# Editing a minibinder against a TlpA family disulfide reductase

The surface this binder covers lies around the cysteine motif of its target, a TlpA family protein disulfide reductase from Bacteroidota. It combines exposed backbone, a helix bearing glutamine and histidine, and a neighboring patch of histidine, methionine and glutamate. Every structure and binding effect described here comes from computation, not measurement.

Target sequence: MKKLFFIFTLCGFSMLLSAQPLFKNIVGQKAPALVVEKWLSKKPNTKGKFVIVDFWATWCAPCRQAIPHMNSISQKFKKDVVVIGLSSETEEKVKAMKNPTIDYFSAVDSRKTTQTVLEIRGIPNIMIINPKQRVVWQGHPMELTDQDIQKFIDDYKTKK

Starting minibinder, 89 residues: QSADEYLYNSSRELFKKGKELAKKLKEEELIELIKKVKEKFEKWVEKNKDKYSKEQLKKIKEDFDQTLAYYFFYFSNLILQYKLEKLLQ

The two are predicted to dock like this:
């Protein structure tokens, strides 16, 4: 009886560990510094804009499939939003990917500095930062809608 | 619609529906959704296979399989998190 109860307790504990958050929730807090080893695009001017950081890698099929969605967001909201794809890979690895094309700002940080501070356990992952460097949203890029982004912009402008 | 467009649209629909089912703890419906998405992809491949080389088609199928496996584990983990929250609240 005691050994069987211990086995069930240990299995339950293992399920708790496997259910750990996929990233550190810092919504409402100041964003960590964005560490970039190299820009593959022009370095963006983020002054006065929302910043969407997409943590991705070329080996990640769901990350690649989100790129057309992020391209669309970048084009539609370019007046108010800067989109940055930040890969944990080398410049060489990212440049070798011919399809899909990234139409937004693109950078690499092979040391995973910002990704590690955010405790990101799985990609793709998005962090949205307002012009005052506050995190307003974190999640999966496919969860992010045009209405969500417009609401963040409108809420910021109204409270100013 | 191109392979890139198909995969994007399929992933977006899968994510939206899968997240709703996961929030409601509808594990059996989530498994059925995964099966339906795979069946639709197989039909799309059969209809479109002549537009692609064998190498391109292999890559498309590998990307789809990785994506489907990713979302299955993503939603399964999300269900476990919701169940845990209910147990501890």
């Amino acid at each position: 009886m005691k050994k069987l109860f211990f086995i069930f307790t240990l299995c339950g504990f293992s399920m708790l560990l496997s259910a750990q958050p996929l990233f550190k929730n810092i919504v409402g807090q100041k964003a960590p510094a964005l560490v970039v080893e190299k820009w593959l695009s022009k370095k963006p001017n983020t002054k006065g804009k929302f910043v969407i950081v997409d943590f991705w890698a070329t080996w990640c099929a769901p990350c690649r499939q989100a790129i057309p969605h992020m391209n669309s967001i970048s084009q539609k909201f370019k007046k108010d939003v800067v989109v940055i794809g930040l890969s944990s890979e080398t410049e060489e690895k990212v440049k070798a990917m011919k399809n899909p094309t990234i139409d937004y700002f693109s950078a690499v940080d092979s040391r995973k500095t910002t990704q590690t501070v955010l405790e990101i356990r799985g990609i793709p992952n998005i962090m949205i930062i307002n012009p005052k460097q506050r995190v307003v949203w974190q999640g999966h890029p496919m969860e992010l809608t045009d209405q969500d982004i417009q609401k963040f912009i409108d809420d910021y402008k109204t409270k100013k | 619609q191109s392979a890139d467009e198909y995969l994007y649209n399929s992933s977006r629909e899968l994510f939206k529906k899968g997240k709703e089912l996961a929030k409601k703890l509808k594990e059996e419906e989530l498994i059925e959704l995964i099966k339906k998405v795979k069946e639709k992809f197989e039909k799309w491949v059969e209809k479109n296979k002549d537009k692609y080389s064998k190498e391109q088609l292999k890559k498309i199928k590998e990307d789809f399989d990785q994506t489907l496996a990713y979302y299955f584990f993503y939603f399964s983990n999300l269900i476990l998190q919701y169940k845990l929250e209910k147990l501890l609240q």

The binder uses its first and third helices. Helix 1 runs past target Q65, H69, M142 and E143, while helix 3 meets target W59, A61, R64, Q65 and H140. Each variant is made from, and compared with, the best design so far, called the parent sequence.

## 1. Y8F, Y74R and F75L

Together, Y8F in helix 1 and Y74R and F75L in helix 3 are expected to help. Without its hydroxyl, binder residue 8 keeps target H69 and M142 but trades P68 for Q65, A66 and P141. Binder R74 replaces tyrosine's contacts at target L22 and H140 with a salt bridge to E143, while position 75 has no lasting contact either way.

Nearby, binder R12 gains hydrogen bonds to the target backbone at M142 and L144. A better-seated ring and complementary charge are plausible reasons, though no single edit can take the credit. All three carry forward.

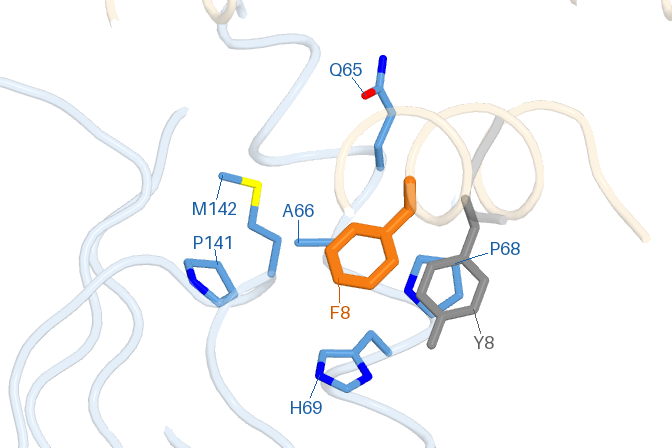
Y8F, with the old side chain in gray, the new one in orange, and target residues including Q65, H69 and M142 in blue. Here and below, any dashes link polar atoms that lie close in one sampled model; the text goes by what most predictions agree on, which may be fewer bonds.

## 2. R12I

R12I, in helix 1, is predicted to be harmful. Arginine lies against target M142 and reaches the backbone there and at L144. Isoleucine's short, nonpolar side chain cannot make those hydrogen bonds and only grazes M142, so lost reach may be the cause. The parent sequence keeps R12.

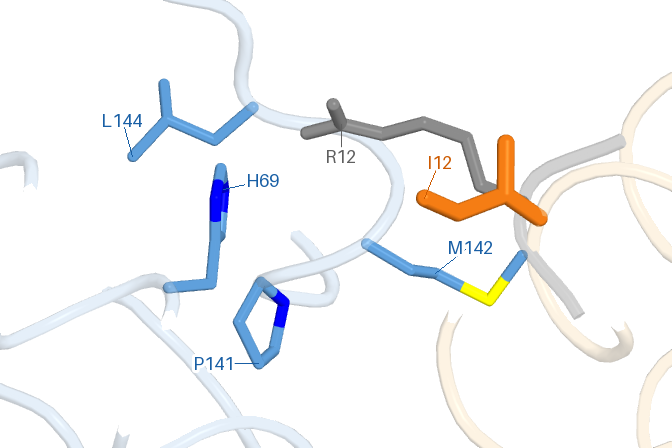
R12I beside target H69, P141, M142 and L144.

## 3. D4N

With D4N, near the start of helix 1, predicted binding is improved. Both side chains rest against target Q65, so the contacts do not explain the gain. The edit removes a negative charge while preserving size, which may suit this spot. N4 joins the parent sequence.

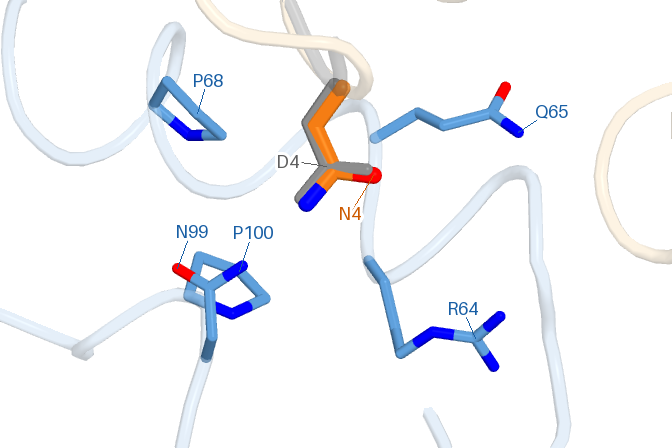
D4N with target R64, Q65, P68, N99 and P100.

## 4. K17E

The helix 1 edit K17E is predicted to be harmless, with no real gain. Neither residue keeps contact with the target, which probably explains why reversing the charge matters so little. The edit is not kept.

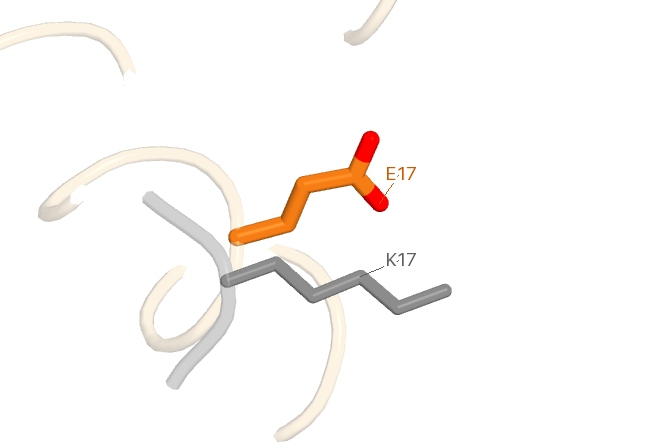
K17E, with no target residue near enough to draw.

## 5. Q66R

Q66R, in helix 3, is expected to hurt badly. Binder Q66 sits against target A61 and hydrogen-bonds to the backbone of W59 and A61. Arginine holds none of these contacts, and the binder shifts on the target. A longer, charged side chain seems a poor fit for this stretch of backbone, and Q66 stays.

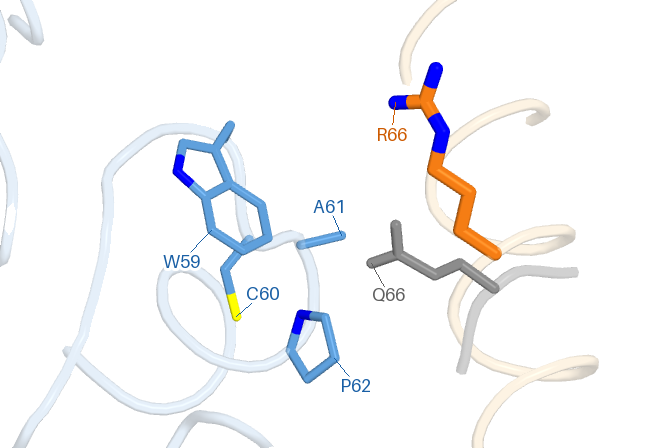
Q66R next to target W59, C60, A61 and P62.

## 6. S11F

The variant carrying S11F in helix 1 is predicted to bind better. Like serine, phenylalanine only brushes target Q65 and M142, so the contacts offer no clear reason. The ring might support the binder's own helices, but that is conjecture. F11 carries forward.

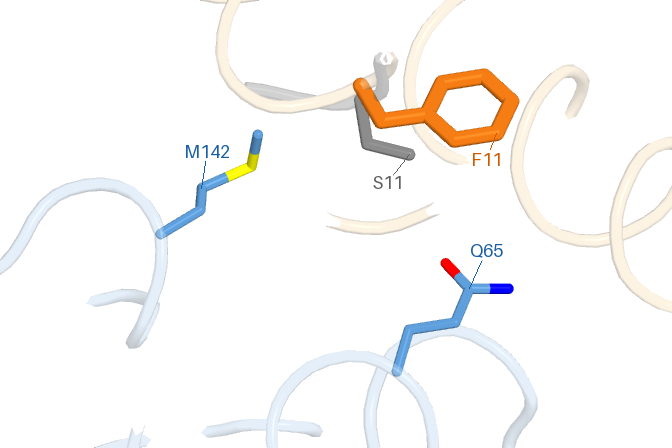
S11F near target Q65 and M142.

## 7. I79M

After I79M in helix 3, predicted binding is essentially unchanged. Neither side chain engages the target steadily. Elsewhere, binder F8 gains contact with target P141, and binder R74 loses its salt bridge to target E143. These changes may offset each other, or the bridge may be dispensable. The parent sequence retains I79.

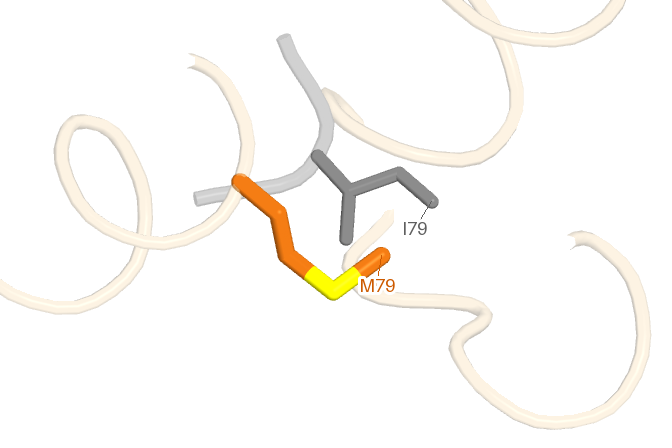
I79M, with no target residue within drawing range.

## 8. N4G, L7Q and R12S

Combining N4G, L7Q and R12S in helix 1 is expected to give a much weaker binder. In the parent sequence, N4 and L7 lean on target Q65, and R12 on target M142. The variant cannot be placed reliably, so its contacts are unknown. Lost packing and glycine's tendency to loosen helices could both contribute. None of the edits is kept.

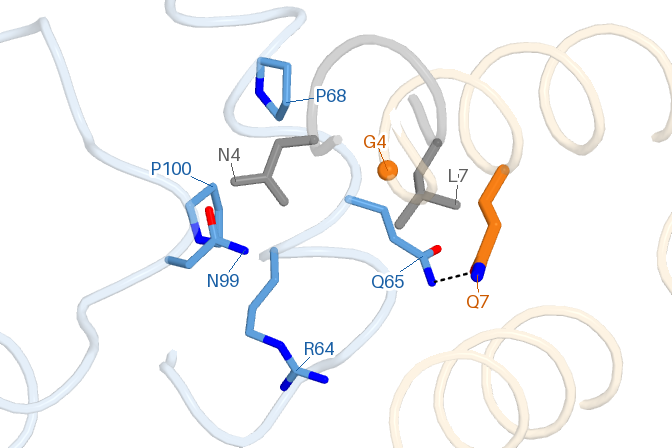
N4G and L7Q with target residues including R64, Q65 and P68.

## 9. R74Y

R74Y restores the original tyrosine in helix 3, and predicted binding is sharply reduced. Both residues touch target L22, but only arginine can form a salt bridge with target E143. This isolates one edit from variant 1 and supports arginine's value here. Charge is a likely contributor, though variant 7 loses the bridge at no clear cost, so that bond may not be the whole story. R74 stays.

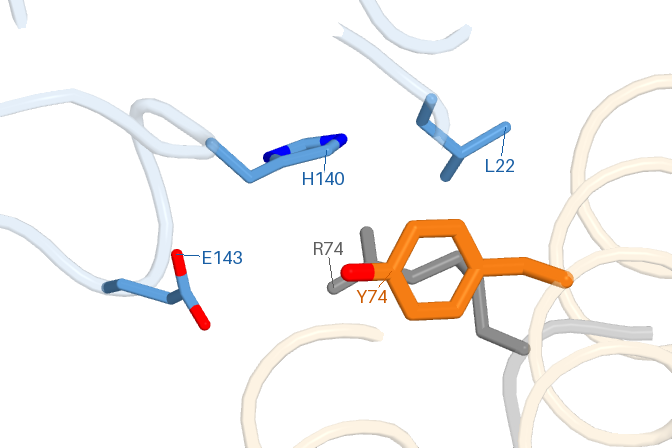
R74Y among target L22, H140 and E143.

## 10. L7I, R12A and L80A

With L7I and R12A in helix 1 and L80A in helix 3, the design is predicted to bind worse. Binder I7 still meets target Q65, and binder A12 still meets target M142. Binder A80 even adds contact with target M15, so no lost partner explains the decline. Shortening R12 is a suspect, given variant 2, but is not isolated here. The parent sequence stands.

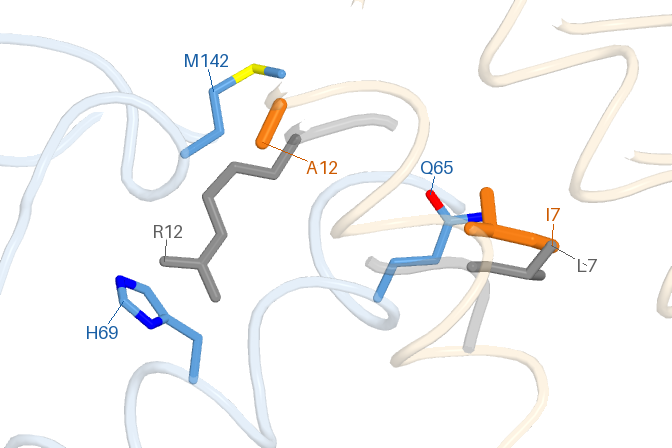
R12A and L7I alongside target Q65, H69 and M142.

## 11. F11H, R12E and Q66I

F11H, R12E and Q66I are together predicted to be very harmful. Binder H11 remains at the fringe of the interface, and binder E12 still touches target M142, though it brings negative charge toward the region of target E143. Binder I66 stays against target A61 but loses the backbone hydrogen bond.

The binder also changes position, as in variant 5, suggesting that Q66 helps set its placement. All three edits are dropped.

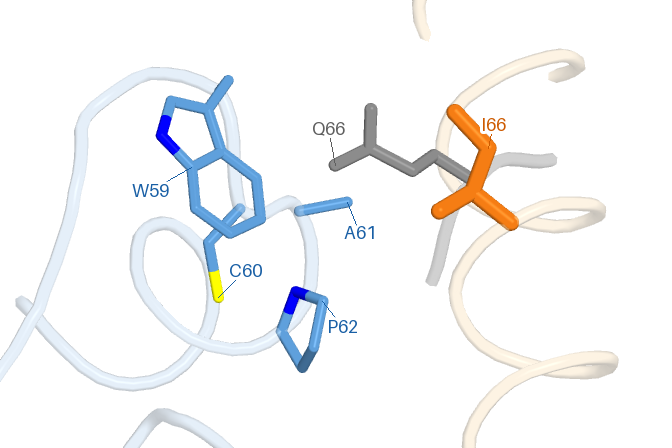
Q66I beside target W59, C60, A61 and P62.

## 12. F11Y, K19M and T67R

Predicted binding is greatly reduced by F11Y, K19M and T67R, and no dependable bound arrangement emerges. In the parent sequence, F11 and K19 only skim the target, whereas T67 in helix 3 nestles against target Q65 and hydrogen-bonds to it. A bulky arginine could crowd that site, although the other edits may share the blame. None carries forward.

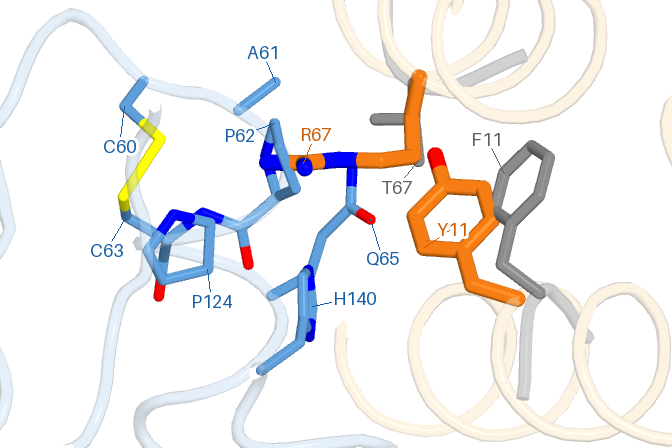
T67R and F11Y, overlaid on the parent sequence's pose, with target residues including P62, Q65 and H140.

## 13. F8M, F11V and K19M

The helix 1 variant with F8M, F11V and K19M is expected to be a far weaker binder. Its position on the target is too uncertain to assign contacts. It removes both the F8 ring, which lies against target Q65, A66, H69 and M142, and the F11 ring favored in variant 6. Either loss could matter, and the edits are discarded.

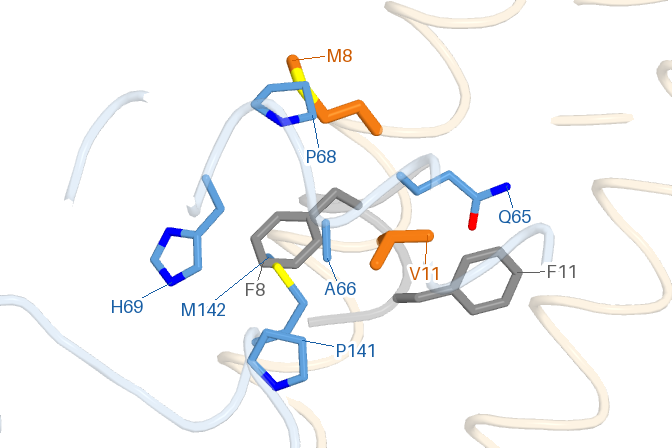
F8M and F11V with target residues including Q65, A66, H69 and M142.

## 14. F8M

On its own, F8M is predicted to bind much worse. Methionine keeps target Q65, H69 and M142 but exchanges A66 for P68. Binder F15 and Y71 lose target M142, and binder R74 loses its salt bridge. New contacts, from binder N4 to the target R64 backbone and from binder F15 and Y70 to target H140, apparently do not compensate.

The starting tyrosine also touches target P68 rather than A66, hinting that a rigid ring without a hydroxyl seats best. F8 stays.

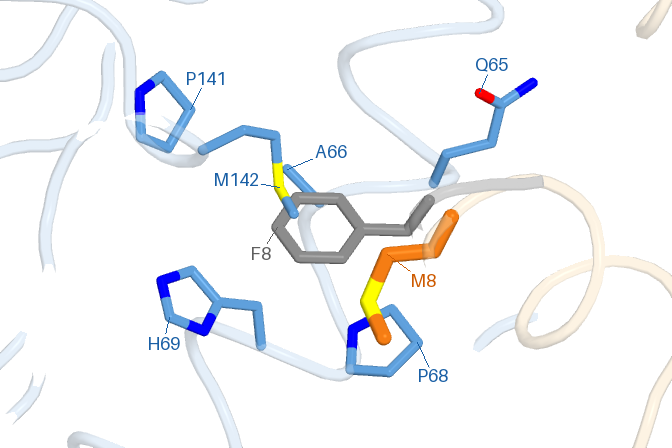
F8M amid target Q65, A66, P68, H69, P141 and M142.

## 15. E5D, R12F and R74Y

The combination of E5D, R12F and R74Y is expected to hurt severely. In helix 1, the shorter D5 loses target P68, while F12 keeps target M142. Binder Y74 touches target L22 and H140 but gives up the salt bridge to E143.

Elsewhere, binder T67 gains target P62 and binder Y70 hydrogen-bonds to target H140, while binder N4 and Y71 lose target Q65 and M142, respectively. Judging from variant 9, R74Y could be enough to explain the drop. The edits are not kept.

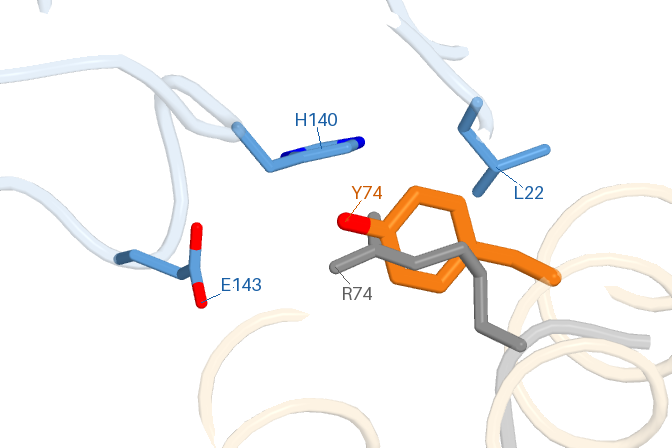
R74Y, as part of this combination, near target L22, H140 and E143.

## What this target wants from a binder

The best design overall is variant 6, which carries D4N, Y8F, S11F, Y74R and F75L. It is predicted to bind far better than the starting design, with a confidently modelled interface.

Final sequence: QSANEYLFNSFRELFKKGKELAKKLKEEELIELIKKVKEKFEKWVEKNKDKYSKEQLKKIKEDFDQTLAYYFFRLSNLILQYKLEKLLQ

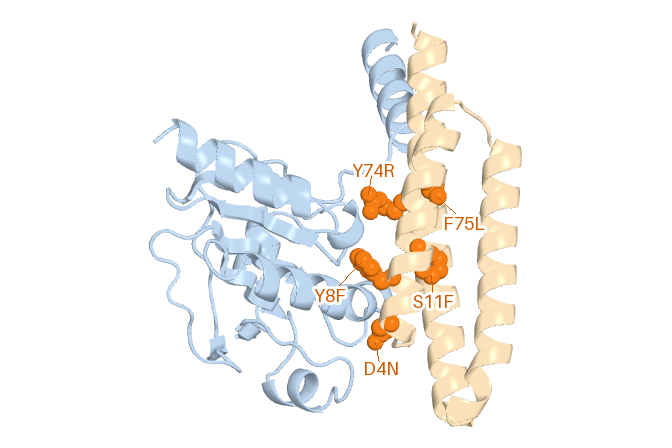
The final complex, with the target in pale blue, the binder in pale orange and side chains that differ from the start as orange spheres.

On binder helix 1, the predictions favor phenylalanine at position 8, set among target Q65, A66, H69 and M142, and arginine at 12, alongside target M142. They also prefer asparagine to aspartate at 4 and phenylalanine to serine at 11, for reasons the contacts leave open.

On helix 3, they favor glutamine at 66 to hydrogen-bond with the target A61 backbone, and arginine at 74, facing target E143. The small, polar T67 appears to suit target Q65, though it is never edited alone. Binder D63 pairs with target R64, and binder F15, Y70 and Y71 cover the patch around target H140 and M142, but these positions are untested.

The predictions argue against methionine at binder position 8, isoleucine at 12, arginine at 66 and tyrosine at 74, and every combination that replaces R12 also fares worse. Away from the interface, K17E and I79M make little predicted difference.